The target was a fumarylacetoacetase-like C-terminal domain-containing protein from Alphaproteobacteria.

Target sequence: MNVQDKINILYNNCKNLLSYEFDNSIEIKNVDEAYLIQDSFINLKKKNGFGEIGGWKVALTNPEMQKLVGVDNPVEGAILNSLIYKNNVSLKLENYCHLGVEAEIALKIHKDIPSKINGFNSKEEITPYLKEVMIALEIVDDRNSGANITFEKLIAQNSMNYGCVIGEPIEMDLMTLDELEGELIVSDNIFGRGKGKNVLQHPLNSVLYLVNNLIKRGRKLYAGDIVLTGSISTTCWPKSGDKVEAHIDKLNTVSLNIF

Starting nanobody binder, numbered sequentially along the chain: EVQLVESGGGLVQPGRSLTLSCAASGFKLELSFAGWYRQAPGKQRELVAAIFDHGIYYADSVKGRFTISRDNAKNSIYLQMNSLRPEDTALYYCAAIESYFGDKIYWGQGTQVTVSS

Modelled complex:
């Protein structure tokens, strides 16, 4: 099976809301091939009216979980502009195979981040390009894969990103993001709690990883791009009728509804 | 309700073997990442071995002596511990996670392994 056949099968299976087992005929050799397939997956989304890239998400941002799941690093995926929803958006459950929602700290890129041949060495080097922080809900769809999806197949389908909801931007001391505390609420019940430090010990470390990996892929972060730094708590899998909210200290509340 | 229940711990002489088992209920281990952690007195909990769809992990300190396995029919994982040493003395925990996403790690209550003459 050639790479283009893999891309077409994966994209169509995702588009048709098919569960993960429908991808069993696809083999992806390594992470490099996985990100090349992700690039083509993103281009197919652009061609099909999802808009341009408006930001990026980072996942697998807990080193302890990385060890248990057998990986050494986070992953990234693109967030297409049409999937950056307004606060209080209503999502139709039937438009997803298995809809999940995560509470995250997000950054807005303030200045274009230059392509540096050997990348950046610390989160402090990234801060001059950042300014605004937002609360976010990431929308994901694991297509009922659980642990059965390979790392490469997860990457190839855009790291399972299906959008986000972004709260109002604020300015704050970016070095304190690890201290923020938050909760994910499903239909008035606290579903999970977490802290900014759950994300690679500091959410800016997630941005650092993203910048360096995008440089290796020949990509760039532009002013105005949104970066979702990784979930601060457990993913919820809401049902029709649920309202999902996130609250994080010093940031505005954000919510979405499932019908 | 998710539960993980360990068994098979005990007091054993150096150089001997033990098999730990962990039975899961409320979810399927075959659809999960699962592993064994241990915590010695006064030390941090460490991952000893993990089993997942595309591989197996072992900590350097146990590689070649310990073997992790999974029995999907019994919804269980096992840790075969050979050539036990006093430094293997610890409380051993079964752990599992259902996906790559910000899921909670589920923990058993632990089973004590003591290696002493």
């Amino acid at each position: 099976m050639n790479v283009q056949d893999k891309i077409n099968i994966l994209y169509n299976n995702c588009k048709n809301l098919l569960s993960y087992e429908f991808d069993n005929s696809i083999e992806i050799k390594n992470v490099d091939e996985a990100y090349l397939i992700q690039d083509s997956f993103i281009n197919l989304k652009k061609k099909n009216g999802f808009g341009e890239i408006g930001g990026w998400k980072v996942a697998l941002t807990n080193p302890e979980m990385q060890k248990l799941v057998g990986v050494d690093n986070p992953v990234e995926g693109a967030i297409l502009n049409s999937l950056i929803y307004k606060n209080n958006v209503s999502l139709k459950l039937e438009n997803y195979c298995h809809l999940g929602v995560e509470a995250e700290i997000a950054l807005k890129i303030h200045k274009d981040i230059p392509s540096k041949i050997n990348g950046f060495n610390s989160k402090e080097e990234i801060t001059p390009y950042l300014k605004e922080v937002m609360i976010a809900l990431e929308i994901v769809d694991d297509r009922n894969s659980g642990a059965n999806i390979t790392f490469e197949k997860l990457i190839a389908q855009n790291s399972m990103n299906y959008g986000c909801v972004i709260g109002e931007p604020i300015e704050m001391d970016l070095m304190t993001l690890d201290e923020l505390e938050g909760e994910l609420i499903v239909s008035d019940n606290i579903f999970g709690r977490g802290k900014g430090k759950n994300v690679l010990q500091h959410p800016l470390n997630s941005v650092l990883y993203l910048v360096n990996n995008l440089i290796k892929r020949g990509r760039k972060l532009y002013a105005g791009d949104i970066v979702l730094t990784g979930s601060i708590s457990t993913t919820c899998w809401p049902k029709s009728g649920d309202k999902v909210e996130a609250h994080i200290d010093k940031l505005n509340t954000v919510s979405l509804n499932i019908f | 309700e998710v539960q993980l229940v360990e068994s098979g711990g005990g007091l054993v002489q150096p150089g001997r073997s033990l098999t730990l088992s962990c039975a899961a209920s409320g979810f399927k281990l075959e659809l999960s990442f699962a592993g064994w952690y241990r915590q010695a007195p006064g030390k941090q909990r460490e991952l000893v071995a993990a089993i997942f769809d595309h591989g197996i992990y072992y900590a350097d300190s146990v590689k070649g002596r310990f073997t992790i396995s999974r029995d999907n029919a019994k919804n269980s994982i096992y840790l075969q511990m050979n050539s036990l040493r006093p430094e293997d003395t610890a409380l051993y925990y079964c752990a599992a996670i259902e996906s790559y996403f910000g899921d909670k790690i589920y923990w058993g209550q632990g089973t004590q392994v003591t290696v002493s003459s």

Every structure and every effect on binding described here was computed rather than measured.

## Mutant 1: Y100S

Given Y100S, the mutant was expected to bind far more weakly than the starting design, the first running best. In the binder's CDR3, Tyr100 had rested against target Leu60, Val69, Ile149, Phe151 and Leu154, hydrogen bonding to the backbones of Ile149 and Phe151. With serine, no reliable binding pose emerged. Serine keeps a hydroxyl, but probably lacked the bulk and reach this hydrophobic site required.

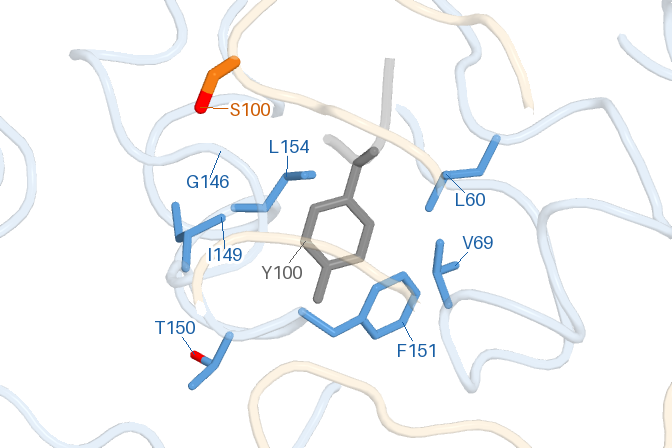
Y100S laid onto the earlier pose, with the old side chain gray, the new one orange and target residues, including Leu60, Ile149 and Phe151, blue. Here and below, any dashes link polar atoms that lie close in one sampled model; a bond that most other predictions lack is treated as absent in the text.

## Mutant 2: A50W+Y100M

The next change, A50W+Y100M, severely hurt predicted binding. Ala50 in CDR2 had only grazed target Leu68, and the mutant could not be placed with confidence. Tryptophan may have crowded that spot, while methionine, though hydrophobic, lacked the ring and hydroxyl of binder Tyr100. The two effects could not be separated.

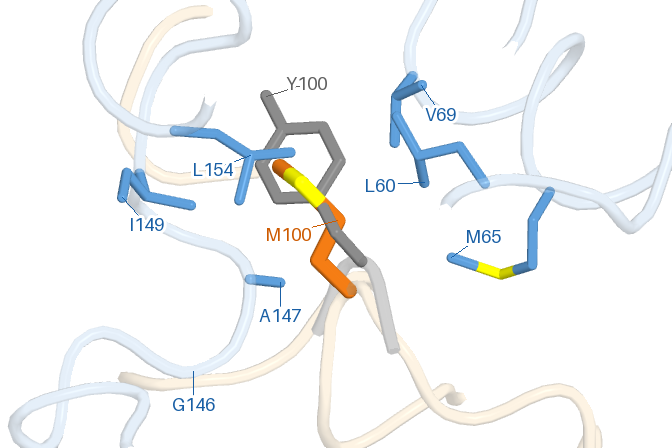
Y100M among target Leu60, Val69, Ile149 and Leu154.

## Mutant 3: F101R

Against the running best, the F101R mutant lost heavily on predicted affinity. Phe101 in CDR3 had lain against target Val140, Asp142 and Met160, whereas the arginine version found no dependable pose. Although Asp142 offered a possible charge partner, the site apparently suited an uncharged ring better.

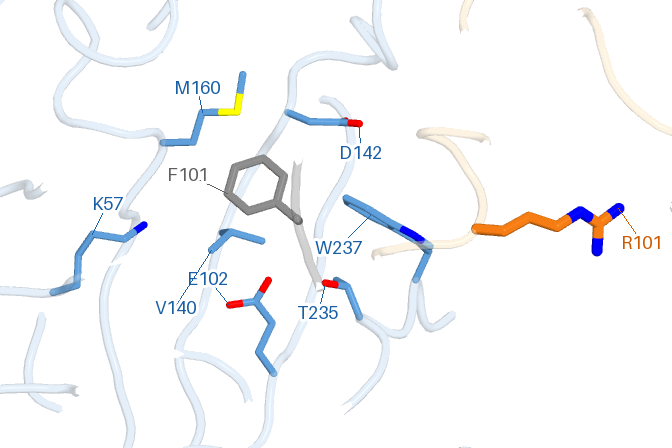
F101R laid onto the earlier pose, near target Val140, Asp142 and Met160.

## Mutant 4: F33I+Y57R

With F33I+Y57R, modelled affinity was far higher than that of the running best, and both swaps were carried forward. In CDR1, Ile33 touched target Leu68, Val69 and Ala147, just as phenylalanine had. In CDR2, Tyr57 had made no consistent contact, but Arg57 hydrogen bonded to the backbones of target Lys67 and Leu68 and leaned on Gly70. Arginine's long reach and hydrogen bond donors suit the carbonyls exposed near a helix end.

Elsewhere, binder Tyr37 and Gly102 gained hydrogen bonds to target Glu64 and Glu102, respectively, while binder Leu47 and Phe52 lost packing. The arginine's bonds offered a plausible explanation, but neither swap was tested alone.

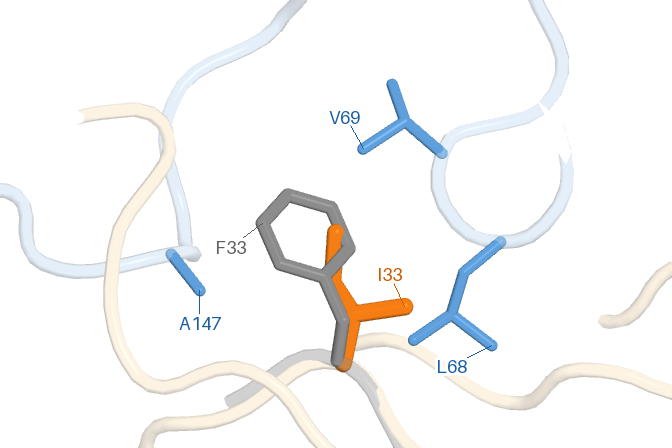
F33I beside target Leu68, Val69 and Ala147.

## Mutant 5: L31Y+G102N

Carrying L31Y+G102N, the mutant was expected to fall short of the running best. Position 31 in CDR1 only brushed the target with either side chain. In CDR3, the Gly102 backbone had hydrogen bonded to target Glu102 and Thr235, while asparagine bonded only to the Thr235 backbone. Binder Tyr100 also lost its bond to target Ile149, although binder Arg45 gained a salt bridge with target Glu64. Glycine may have let the loop sit more snugly, but a cost from L31Y could not be excluded.

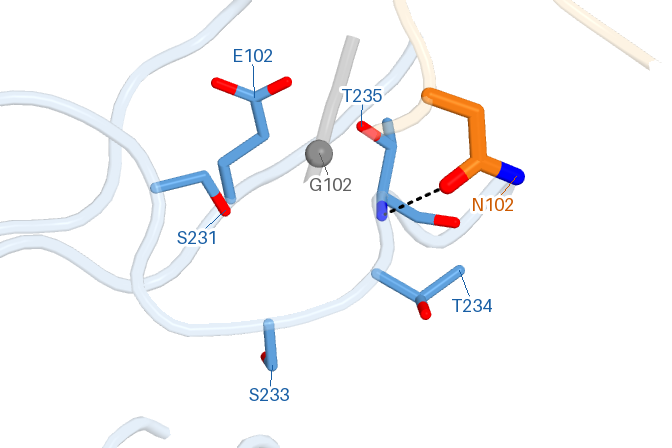
G102N near target Glu102, Thr234 and Thr235.

## Mutant 6: I97F

The I97F swap did great harm to predicted binding. Ile97 in CDR3 had nestled against Met65 and Leu68 on the target helix, and the mutant gave no trustworthy pose. Since both side chains are hydrophobic, the likely problem was fitting a broad, rigid ring where a branched chain had been.

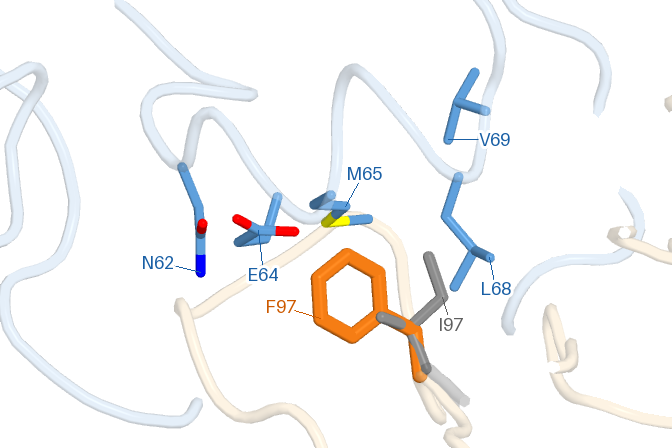
I97F beside target Met65, Leu68 and Val69.

## Mutant 7: I105R

Set against the running best, I105R lost by a wide margin on computed affinity. Ile105 in CDR3 had packed against target Glu64 and Met65, and arginine traded this for a salt bridge with Glu64. Despite some new contacts elsewhere, binder Tyr37 and Arg57 lost their bonds to the backbones of target Glu64 and Lys67, respectively. The charge pair apparently could not repay the disturbed fit along the helix.

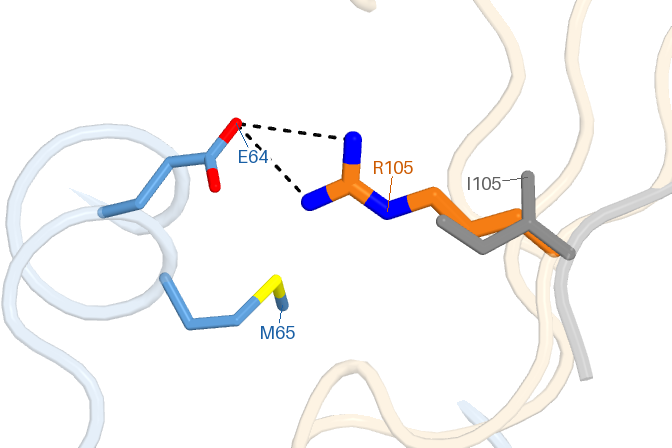
I105R near target Glu64 and Met65, with the old binder laid onto the new pose.

## Mutant 8: Y100S

When Y100S was made alongside the two retained swaps, predicted affinity was far lower than that of the running best. This time a pose emerged, with Ser100 hydrogen bonding to target Thr235 and touching Trp237. Binder Phe101 took over tyrosine's former partners Leu60, Val69 and Ile149, but left target Val140 and Asp142. One ring seemingly could not serve both sites.

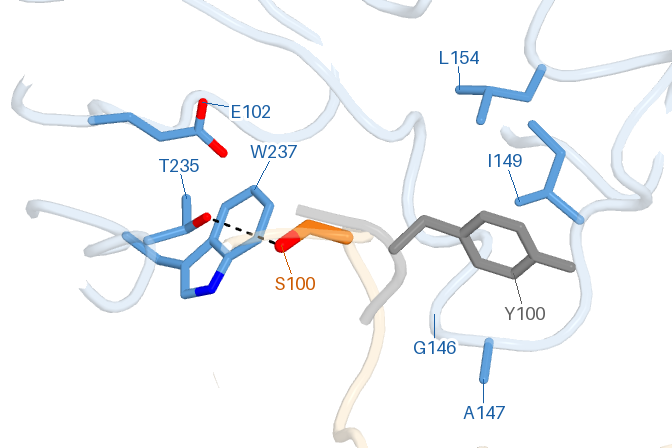
Y100S with target Ile149, Leu154, Thr235 and Trp237.

## Mutant 9: K104D

Given K104D, the mutant was expected to surpass the running best in binding, and the swap was kept. Lys104 in CDR3 had merely skimmed target Met65 and Thr234, whereas aspartate settled against Thr234. The shorter side chain or reversed charge may have suited this polar loop, though so small a contact change did not fully explain the gain.

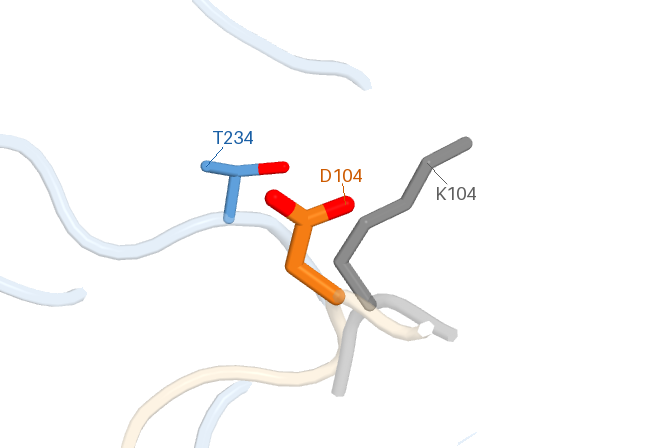
K104D beside target Thr234.

## Mutant 10: F52R

Next came F52R, which helped predicted binding and joined the running best. By this stage Phe52 in CDR2 had no lasting contact with the target. Arginine reached the backbones of target Ala147 and Ile149 with hydrogen bonds. Binder Ser99 also gained packing against target Gly146, while binder Tyr100 lost it against Ala147. The benefit could have come from the new bonds, from removing an idle ring, or from both.

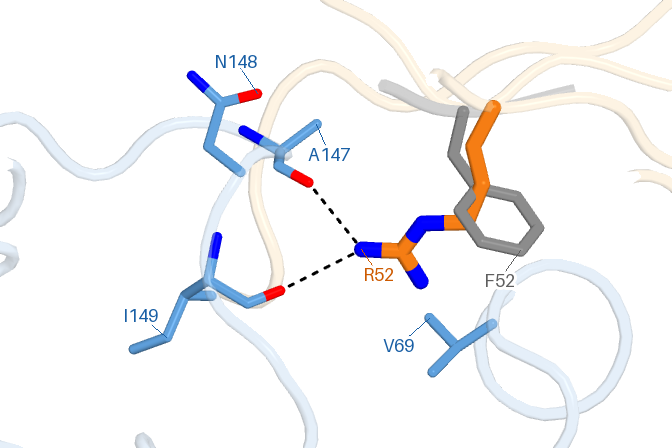
F52R near target Ala147, Asn148 and Ile149.

## Mutant 11: F101P+D103L

Against the running best, F101P+D103L lost badly on modelled affinity. Of Phe101's target partners, proline kept Met160 but gave up Val140, Asp142 and Leu154, touching Thr235 and Trp237 instead. Also in CDR3, Asp103 had hydrogen bonded to target Asn62 and Asn198 and, backbone to backbone, to Ser233. Leucine packed broadly there but made only a backbone bond to Asn62. Losing the ring, constraining the loop or thinning the polar network could each have contributed.

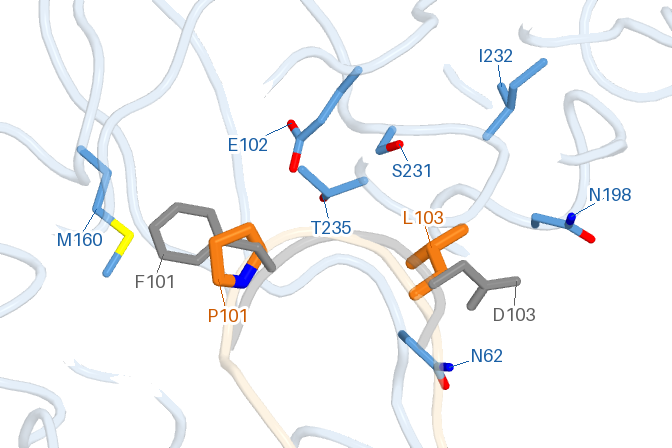
F101P+D103L among target Asn62, Met160, Asn198 and Thr235.

## Mutant 12: E98W+D104V

The computed affinity of E98W+D104V was far below that of the running best. In CDR3, Glu98 had shared a backbone hydrogen bond with target Ala147, while tryptophan held no stable contact. Binder Asp104, by now hydrogen bonded to target Thr234 and the Thr235 backbone, gave way to a valine that simply touched Ser233. The pose shifted, and binder Asp103 lost its bond to target Asn62. Either swap, or both, may have unseated the loop.

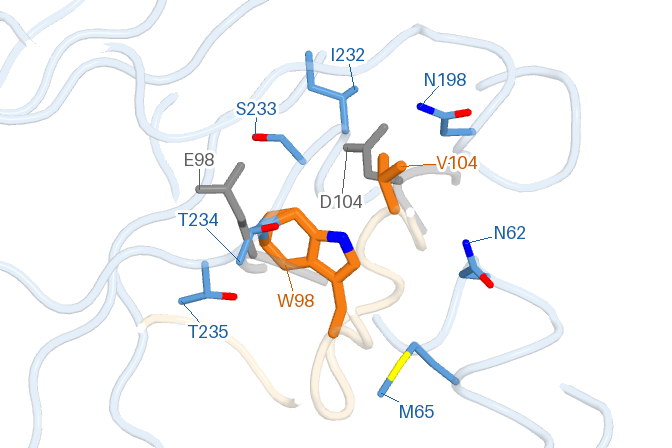
E98W+D104V with target Ser233, Thr234 and Thr235, the old binder laid onto the new pose.

## Mutant 13: R52G

With R52G, the mutant was expected to bind about as well as the running best, which retained Arg52. Glycine gave up the bonds to target Ala147 and Ile149, but binder His54 gained a bond to the target's Asn148 backbone and packing against Thr150. Arginine's bonds thus appeared dispensable. Perhaps His54 compensated, or perhaps the earlier gain had owed more to removing phenylalanine.

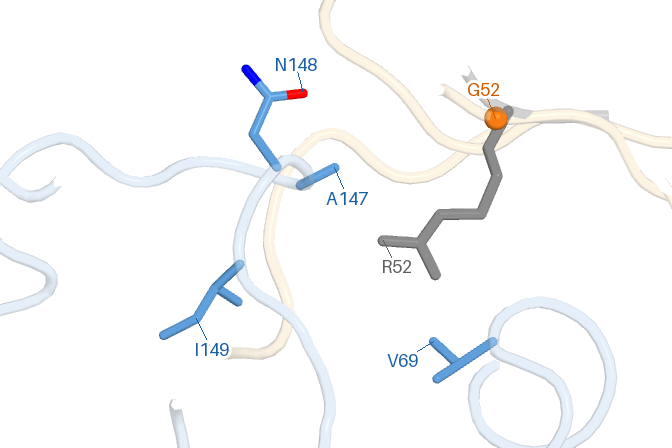
R52G near target Ala147, Asn148 and Ile149.

## Mutant 14: Y100S

Made in the current running best, Y100S again sharply weakened predicted binding. Tyrosine had packed against target Leu60, Val69, Ile149 and Leu154 and bonded to the Ile149 backbone, whereas serine made only glancing contacts. Binder Gly102 and Asp104 also lost bonds to target Glu102 and Thr235, respectively, suggesting that the ring helped seat the rest of CDR3.

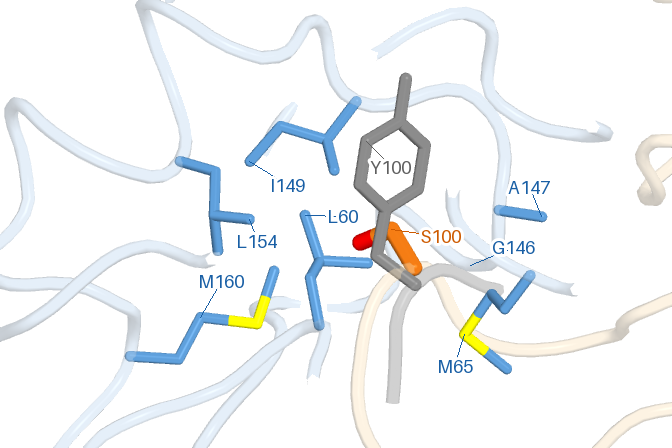
Y100S among target Leu60, Met65, Ile149 and Leu154.

## The resulting design

The overall best carried F33I+F52R+Y57R+K104D. It was predicted to bind far better than the starting design, through a confidently modelled interface.

Final sequence: EVQLVESGGGLVQPGRSLTLSCAASGFKLELSIAGWYRQAPGKQRELVAAIRDHGIRYADSVKGRFTISRDNAKNSIYLQMNSLRPEDTALYYCAAIESYFGDDIYWGQGTQVTVSS

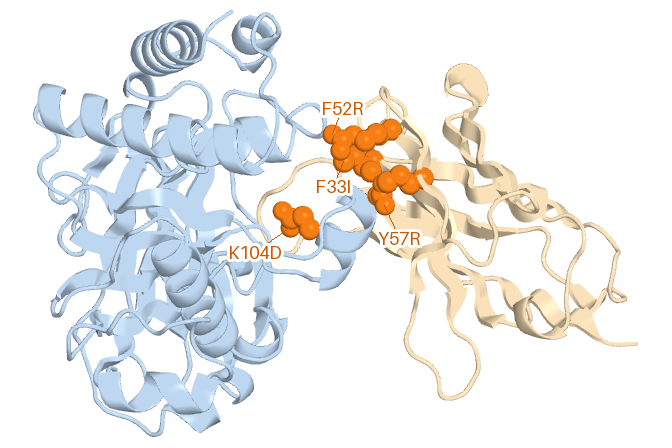
The whole final complex, with the target pale blue, the binder pale orange and the side chains that differ from the start as orange spheres.

## What the target wanted

The predictions favored a CDR3 anchored by two aromatic residues: Tyr100 against target Leu60, Val69, Ile149 and Leu154, and Phe101 against target Val140, Asp142 and Met160. Along the target helix from Glu64 to Val69, they favored branched hydrophobic side chains at binder positions 97 and 105. Near the target loop from Ser233 to Thr235, they favored small or polar residues, namely binder Gly102, Asp103 and Asp104, though only the last was supported by a single swap.

Outside CDR3, the preferred binder paired Ile33 with an Arg57 that bonded to the target helix backbone. At binder position 52, arginine outperformed phenylalanine, and glycine served about as well as arginine.

The predictions argued against removing either aromatic anchor, putting a ring at binder position 97, or replacing the packing at positions 101 and 105 with arginine, even beside an acidic target residue. On the evidence of paired swaps only, they also disfavored hydrophobic replacements for the binder's Asp103 and Asp104.